Nanobody recognition of a DUF2187 domain-containing protein

The target is the DUF2187 domain-containing protein of Tetragenococcus halophilus: MIQEKIHVGGLNFDKPKPTVSKKKGIKLGDICRAKSEMFSGWLRCEVVKLYQNAAMVKIIACRNPQDDVVQHELDDVAIVRIRDLTVLKEVS

The starting nanobody, numbered sequentially along its chain: QVKLQQSGGGLVQPGGSLRLSCAASESLSKFIGVGWYRQAPGNQRELVATILLGGILDYADSVKGRFTISRDNAKNTVYLQMNNLEPGDTAVYYCNLGELLGHPDTIDYWGQGTQVTVSS

A model of the two together, with the target as the first chain:
């Protein structure tokens, strides 16, 4: 054990890891439409991490193909405000 | 390895102000999030404030309007201005640099911690 459970930059087990947002009830794994000032069009994305008022999302697709450059530069990751996420319902 | 050096903190009366600093050995722009957490004895470490990718600010509800996070990219330093301090703000404050951009499975980096004590 590298004495990381209480000290230096471990796996963040001392850091809050919410699984559901307090606002909108957004959960890890939700597929969402998102907007962000870093992109010109809407994003289709998966929620992969939650912060207090924001989420990290994995970008599945950009509505505007020119945003593919930005998506690539960010390694398919974006930070978006929870208020700018809309959960997409399953099509069945 | 990223090194973080914290400064600031101390003892202050309720209603007072403090400014915390955290100097990093690498550019802050390499990280998805840069910010501050705090831990009081017997409690879990909790978010205080983070500057996230794209300049998005993420504050705990308990500090909104009283605390302001900022950074100086030329100095690789993140700051927390704490105003109107309350006894409930008493904690050890840790700066945190979260995940290198382009390396999403890297661990976070934490500062050494600084004590803030708000006592009447």
């Amino acid at each position: 054990m590298i004495q990381e459970k209480i000290h230096v930059g471990g796996l963040n087990f001392d850091k809050p890891k919410p699984t559901v947002s307090k606002k909108k009830g957004i959960k890890l794994g939700d597929i969402c439409r998102a907007k962000s000032e870093m992109f010109s069009g809407w994003l289709r994305c998966e929620v992969v991490k939650l912060y207090q008022n924001a989420a990290m999302v994995k970008i599945i697709a950009c509505r505007n193909p020119q945003d593919d450059v930005v998506q690539h530069e960010l390694d398919d990751v974006a930070i978006v405000r929870i208020r700018d996420l809309t959960v997409l319902k399953e099509v069945s | 390895q990223v090194k973080l050096q914290q400064s600031g903190g101390g003892l202050v009366q309720p209603g007072g102000s403090l400014r915390l600093s955290c100097a990093a050995s690498e550019s802050l722009s390499k990280f998805i999030g840069v910010g501050w957490y705090r831990q009081a004895p017997g409690n879990q470490r909790e978010l205080v404030a983070t500057i996230l990718l794209g300049g998005i600010l993420d504050y705990a509800d308990s500090v909104k309007g009283r605390f302001t996070i900022s950074r100086d990219n030329a100095k690789n330093t993140v700051y927390l201005q704490m105003n109107n301090l309350e006894p409930g703000d008493t904690a050890v404050y840790y700066c945190n640099l979260g995940e290198l951009l382009g390396h999403p499975d890297t661990i976070d980096y934490w500062g050494q911690g600084t004590q803030v004590t708000v006592s009447s």

All structures and binding effects described here are inferred by computation, and none has been measured.

Step 1. The first swap is asparagine in place of the binder's Leu52, in CDR2. Its predicted effect on binding, relative to the starting design, is to reduce it. Leu52 rests against the target's Tyr51 and Ile79, and a small polar amide is probably a poor partner for these greasy surfaces. The variant has no reliable pose, and the starting design remains the incumbent.

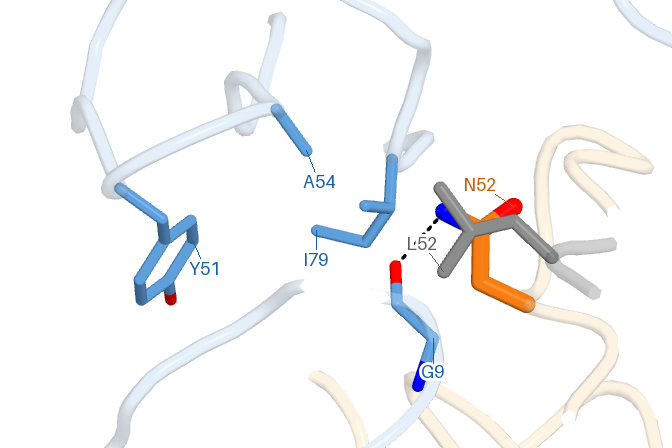
Asparagine (orange) in place of Leu52 (gray), with the target's Gly9, Tyr51, Ala54 and Ile79 in blue. The close-ups each come from a single predicted structure, whose polar contacts are dashed; a bond that most other predictions lack is treated as absent in the text.

Step 2. In terms of predicted binding, phenylalanine in place of Leu52 makes the binder superior to the incumbent. The ring keeps leucine's contacts with the target's Tyr51 and Ile79 and also reaches Ala54, suggesting that a broader hydrophobic side chain covers this patch more fully. Phe52 is carried forward.

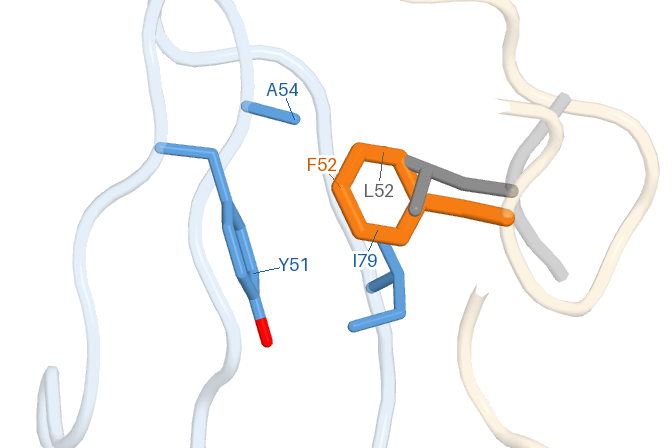
Phenylalanine in place of Leu52, with the target's Tyr51, Ala54 and Ile79.

Step 3. The variant with proline in place of Glu99, in CDR3, shows improved binding in the model. Glutamate's salt bridge to the target's Lys49 is lost, but Pro99 and the binder's Pro104 both settle against the target's Met56. The added nonpolar contact may outweigh the ion pair in this arrangement of the loop. Pro99 joins the incumbent.

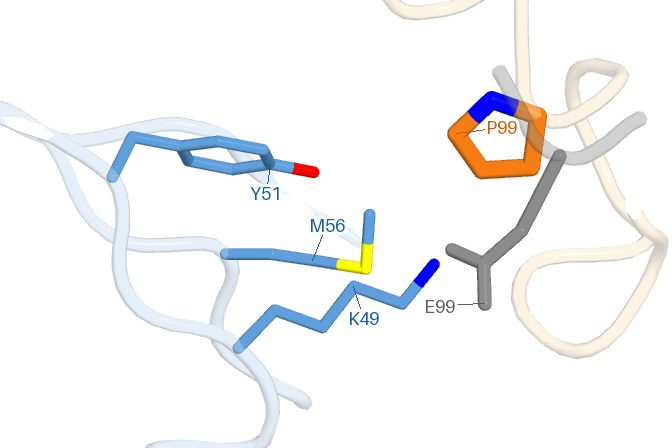
Proline in place of Glu99, with the target's Lys49, Tyr51 and Met56.

Step 4. In this binder, leucine in place of Tyr59 together with glutamate in place of Gly98 is predicted to boost binding. Tyr59, in CDR2, only grazes the target's Gln52 and Asn53, whereas Leu59 hydrogen-bonds to Asn53 through its backbone. Gly98, in CDR3, has no lasting contact, whereas Glu98 forms salt bridges with the target's Lys15 and Lys49 and both hydrogen-bonds to and lies against Tyr51. The pose shifts, and both prolines leave the target's Met56. An acid between two lysines is chemically attractive, but the gain belongs to the pair of swaps, and both are kept.

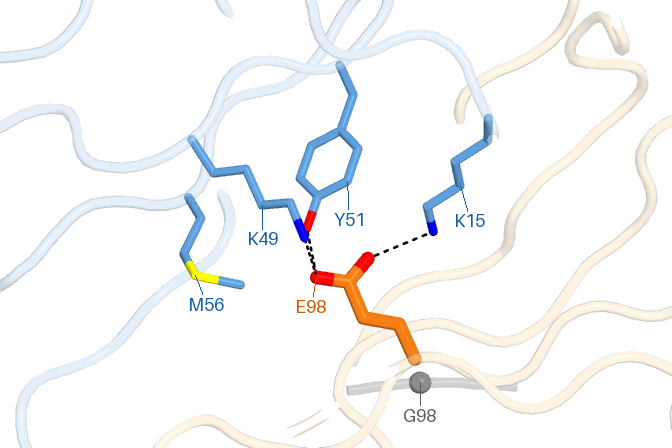
Glutamate in place of Gly98, with the target's Lys15, Lys49, Tyr51 and Met56.

Step 5. What proline in place of Asp58 does to predicted binding is reduce it sharply. This CDR2 aspartate nestles against the target's Gln52 and Asn53, hydrogen-bonding to the backbone of both and to the Asn53 side chain. Proline cannot supply those bonds and may also distort the binder's backbone. No dependable pose emerges, and Asp58 stays.

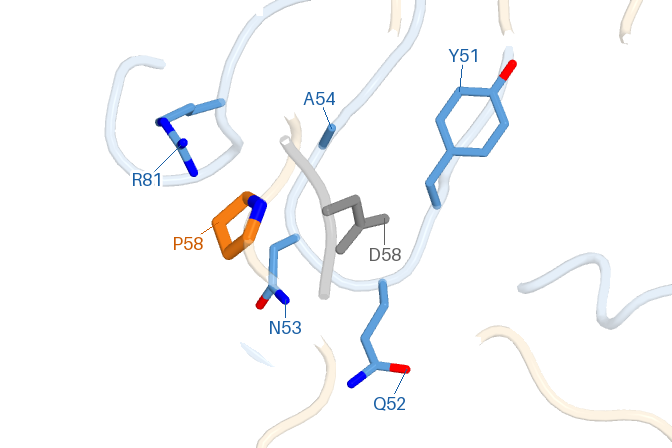
Proline in place of Asp58, laid onto the earlier design's pose, with the target's Tyr51, Gln52, Asn53, Ala54 and Arg81.

Step 6. Arginine in place of Asp105, in CDR3, presumably leaves the binder on par with the incumbent in predicted binding. The pose moves, but neither residue holds a steady contact with the target, which may be why even a charge reversal matters so little. The swap is not adopted.

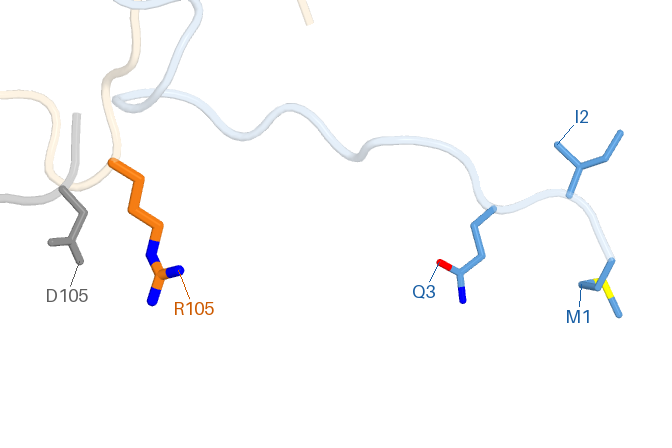
Arginine in place of Asp105, with the target's Met1, Ile2 and Gln3.

Step 7. The variant with tryptophan in place of Leu101, in CDR3, shows essentially unchanged binding in the model. Leucine touches the target's Val77, and the larger indole spans both Val77 and Met56. The site appears to accept extra bulk without rewarding it, and Leu101 is retained.

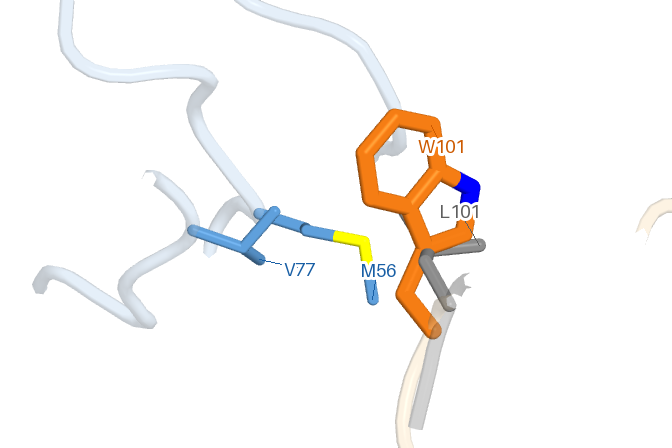
Tryptophan in place of Leu101, with the target's Met56 and Val77.

Step 8. In this binder, tryptophan in place of Glu98 greatly reduces predicted binding. A bulky, neutral ring cannot reproduce glutamate's salt bridges to the target's Lys15 and Lys49, and it may crowd the site beside Tyr51. The variant cannot be placed on the target with confidence, and the incumbent stands.

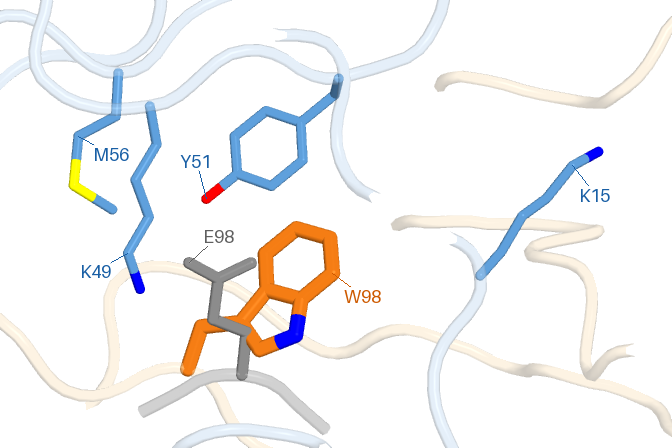
Tryptophan in place of Glu98, with the target's Lys15, Lys49, Tyr51 and Met56.

Step 9. What leucine in place of Phe52 and tyrosine in place of Asp58 together do to computed binding is reduce it severely. No trustworthy pose is found. The swaps remove both the ring that covers the target's Tyr51, Ala54 and Ile79 and the carboxylate that grips Gln52 and Asn53. Step 2 suggests that leucine costs something, but the two shares cannot be separated here. Neither swap is kept.

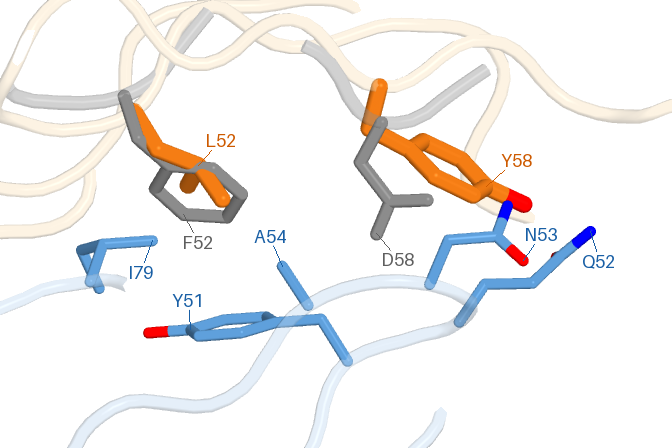
Leucine in place of Phe52 and tyrosine in place of Asp58, laid onto the earlier design's pose, with the target's Tyr51, Gln52, Asn53, Ala54 and Ile79.

Step 10. In terms of predicted binding, aspartate in place of Glu98 makes the binder inferior to the incumbent. The shorter acid keeps the salt bridges to the target's Lys15 and Lys49 and the hydrogen bond to Tyr51, but no longer packs against that ring. The pose shifts, parting the binder's Tyr37, Phe52 and Leu59 from the target's Pro16, Ala54 and Asn53, respectively. Glutamate's extra methylene seems to let it reach the lysines without pulling the rest of the binder out of place. Glu98 stays.

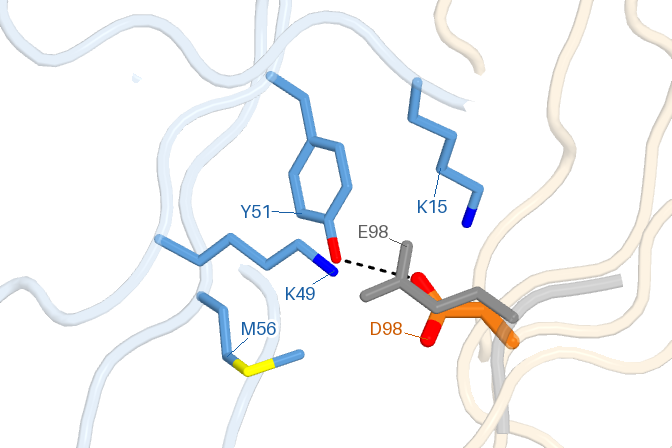
Aspartate in place of Glu98, with the target's Lys15, Lys49, Tyr51 and Met56.

Step 11. The variant with leucine in place of Asp105 shows about the same modelled binding as the incumbent. Neither side chain engages the target steadily, and a contact gained between the binder's Leu53 and the target's Leu74 brings no evident benefit. The incumbent is unchanged.

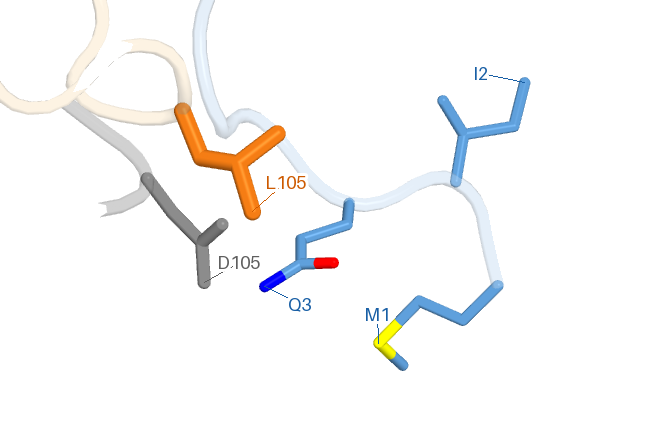
Leucine in place of Asp105, with the target's Met1, Ile2 and Gln3.

Step 12. In this binder, asparagine in place of Leu57, in CDR2, is predicted to reduce binding greatly. Leucine has no steady target contact, and asparagine merely brushes the target's Arg81. Elsewhere, the binder's Leu47 and Phe52 lose the target's Gln52 and Ala54, and Asp58 loses its hydrogen bond to the Asn53 side chain. The binder's Asp58 and Leu101 gain contacts with the target's Ala54 and Val48. Leu57 may help to shape CDR2, though the contacts do not fully explain so large a loss. It is retained.

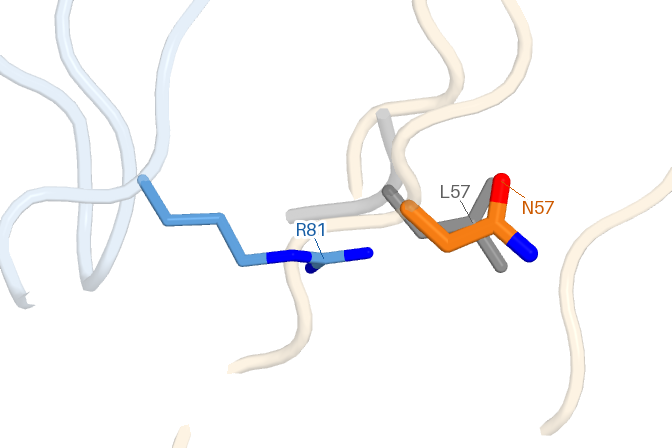
Asparagine in place of Leu57, with the target's Arg81.

Step 13. What leucine in place of Asp105 and methionine in place of Tyr109 do to predicted binding is reduce it. Neither CDR3 position holds the target before or after, yet the pose shifts and the binder's Phe52 loses the target's Ala54. Since Leu105 alone is neutral, the cost probably comes from Met109 or the combination, by an indirect route. Both swaps are dropped.

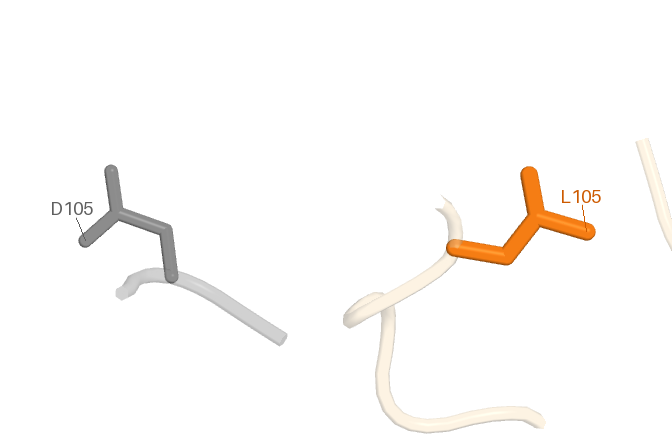
Leucine in place of Asp105, with the old binder laid onto the new pose and no target residue near enough to draw.

Step 14. Glutamate in place of Ile107, in CDR3, leaves the binder level with the incumbent in computed binding. Neither residue makes lasting contact with the target, so the added charge apparently finds no partner. Ile107 remains.

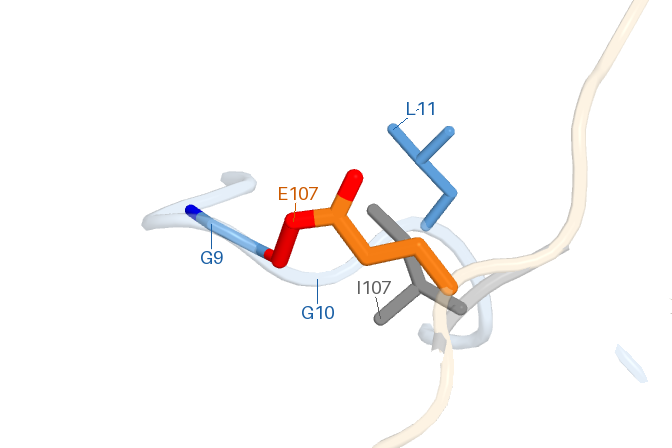
Glutamate in place of Ile107, with the old binder laid onto the new pose and the target's Gly9, Gly10 and Leu11.

Step 15. The variant with isoleucine in place of Phe52 shows reduced binding in the model. Isoleucine touches the target's Tyr51 and Ala54 but misses Ile79. As the pose shifts, the binder's Leu53 takes up Ile79, its Ile56 moves from Ile79 to the target's Asn53 and Ala54, and its Asp58 loses part of its hold on Asn53. A compact, branched side chain seems unable to span the patch as the ring does, and Phe52 stays.

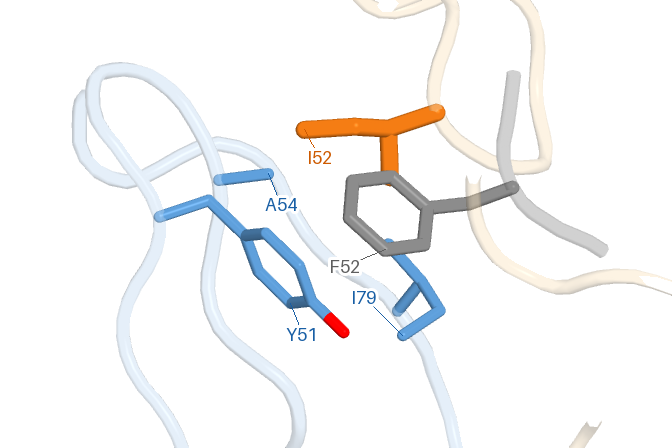
Isoleucine in place of Phe52, with the target's Tyr51, Ala54 and Ile79.

Step 16. In this binder, tyrosine in place of Asn96 with serine in place of Asp105 reduces predicted binding. Asn96, in CDR3, hydrogen-bonds to the target's Lys15, which tyrosine scarcely reaches, and the binder's Tyr37 also loses the target's Pro16. Position 105 has no steady contact either way and tolerates other swaps, so Tyr96 is the likelier cause, although it is not tested alone. Neither swap is kept.

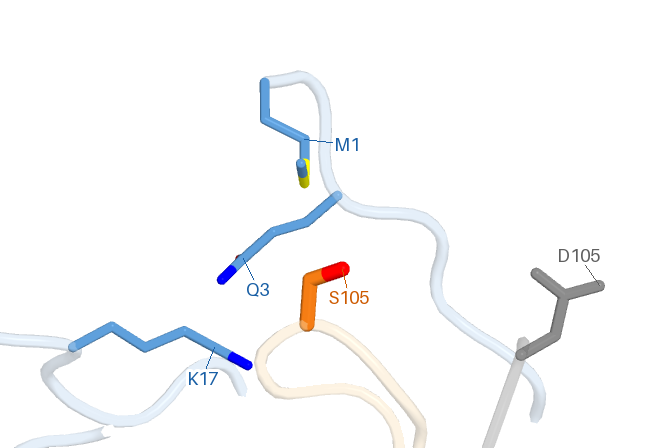
Serine in place of Asp105, with the old binder laid onto the new pose and the target's Met1, Gln3 and Lys17.

Step 17. What glutamate in place of Pro99 does to predicted binding is improve it. This undoes step 3, but in a changed setting: Pro99 no longer touches the target, and the restored glutamate does not regain its salt bridge. The pose shifts, bringing the binder's Leu100 onto the target's Met56 and Val77 and its Pro104 onto Val48, while its Ile32 leaves Met56 and Ile79. With Glu98 now holding the target's Lys49, releasing proline's constraint may let the loop settle better. Glu99 is carried forward.

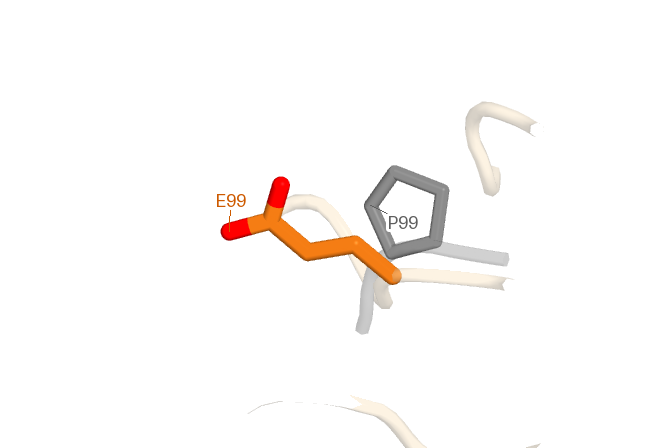
Glutamate in place of Pro99, with no target residue near enough to draw.

The best design overall is that of step 17, which differs from the start by Phe52, Leu59 and Glu98. It is predicted to bind far better than the start, with moderate confidence in the modelled interface.

Its sequence is: QVKLQQSGGGLVQPGGSLRLSCAASESLSKFIGVGWYRQAPGNQRELVATIFLGGILDLADSVKGRFTISRDNAKNTVYLQMNNLEPGDTAVYYCNLEELLGHPDTIDYWGQGTQVTVSS

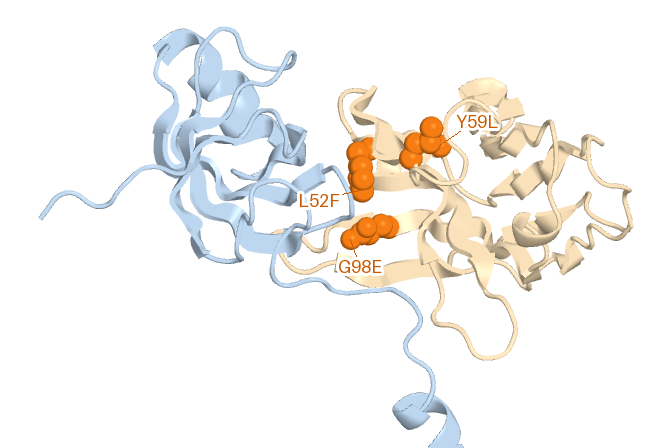
The final complex, with the target in pale blue, the binder in pale orange and the side chains that differ from the start as orange spheres.

The predictions favor a binder that meets the target's lysines with acidic and polar side chains. Glutamate at binder position 98 has both the charge and the length to bridge the target's Lys15 and Lys49 while resting on Tyr51. The binder's Asn96 and Asp108 also engage Lys15, and its Thr106 hydrogen-bonds to Lys49. Its framework residues Tyr37, Arg45 and Trp110 cover the target's loop from Asp14 to Pro16.

In CDR2, the predictions favor an aromatic ring at position 52 over the target's Tyr51, Ala54 and Ile79, with the binder's Ile56 against Ile79 and Arg81. The target's Gln52 and Asn53 call for hydrogen bonds, supplied by the binder's Asp58 and the backbone of Leu59. Nonpolar CDR3 residues, Leu100 and Pro104, cover the target's Met56, Val77 and Val48.

The changes to avoid are smaller or polar side chains at binder position 52, a shorter acid or bulky ring at 98, proline at 58, asparagine at 57 and probably tyrosine at 96. Single swaps tried at 101, 105 and 107 gain nothing. Positions 57 and 99 can matter without steadily touching the target, and the preferred residue at 99 appears to depend on the rest of the binder.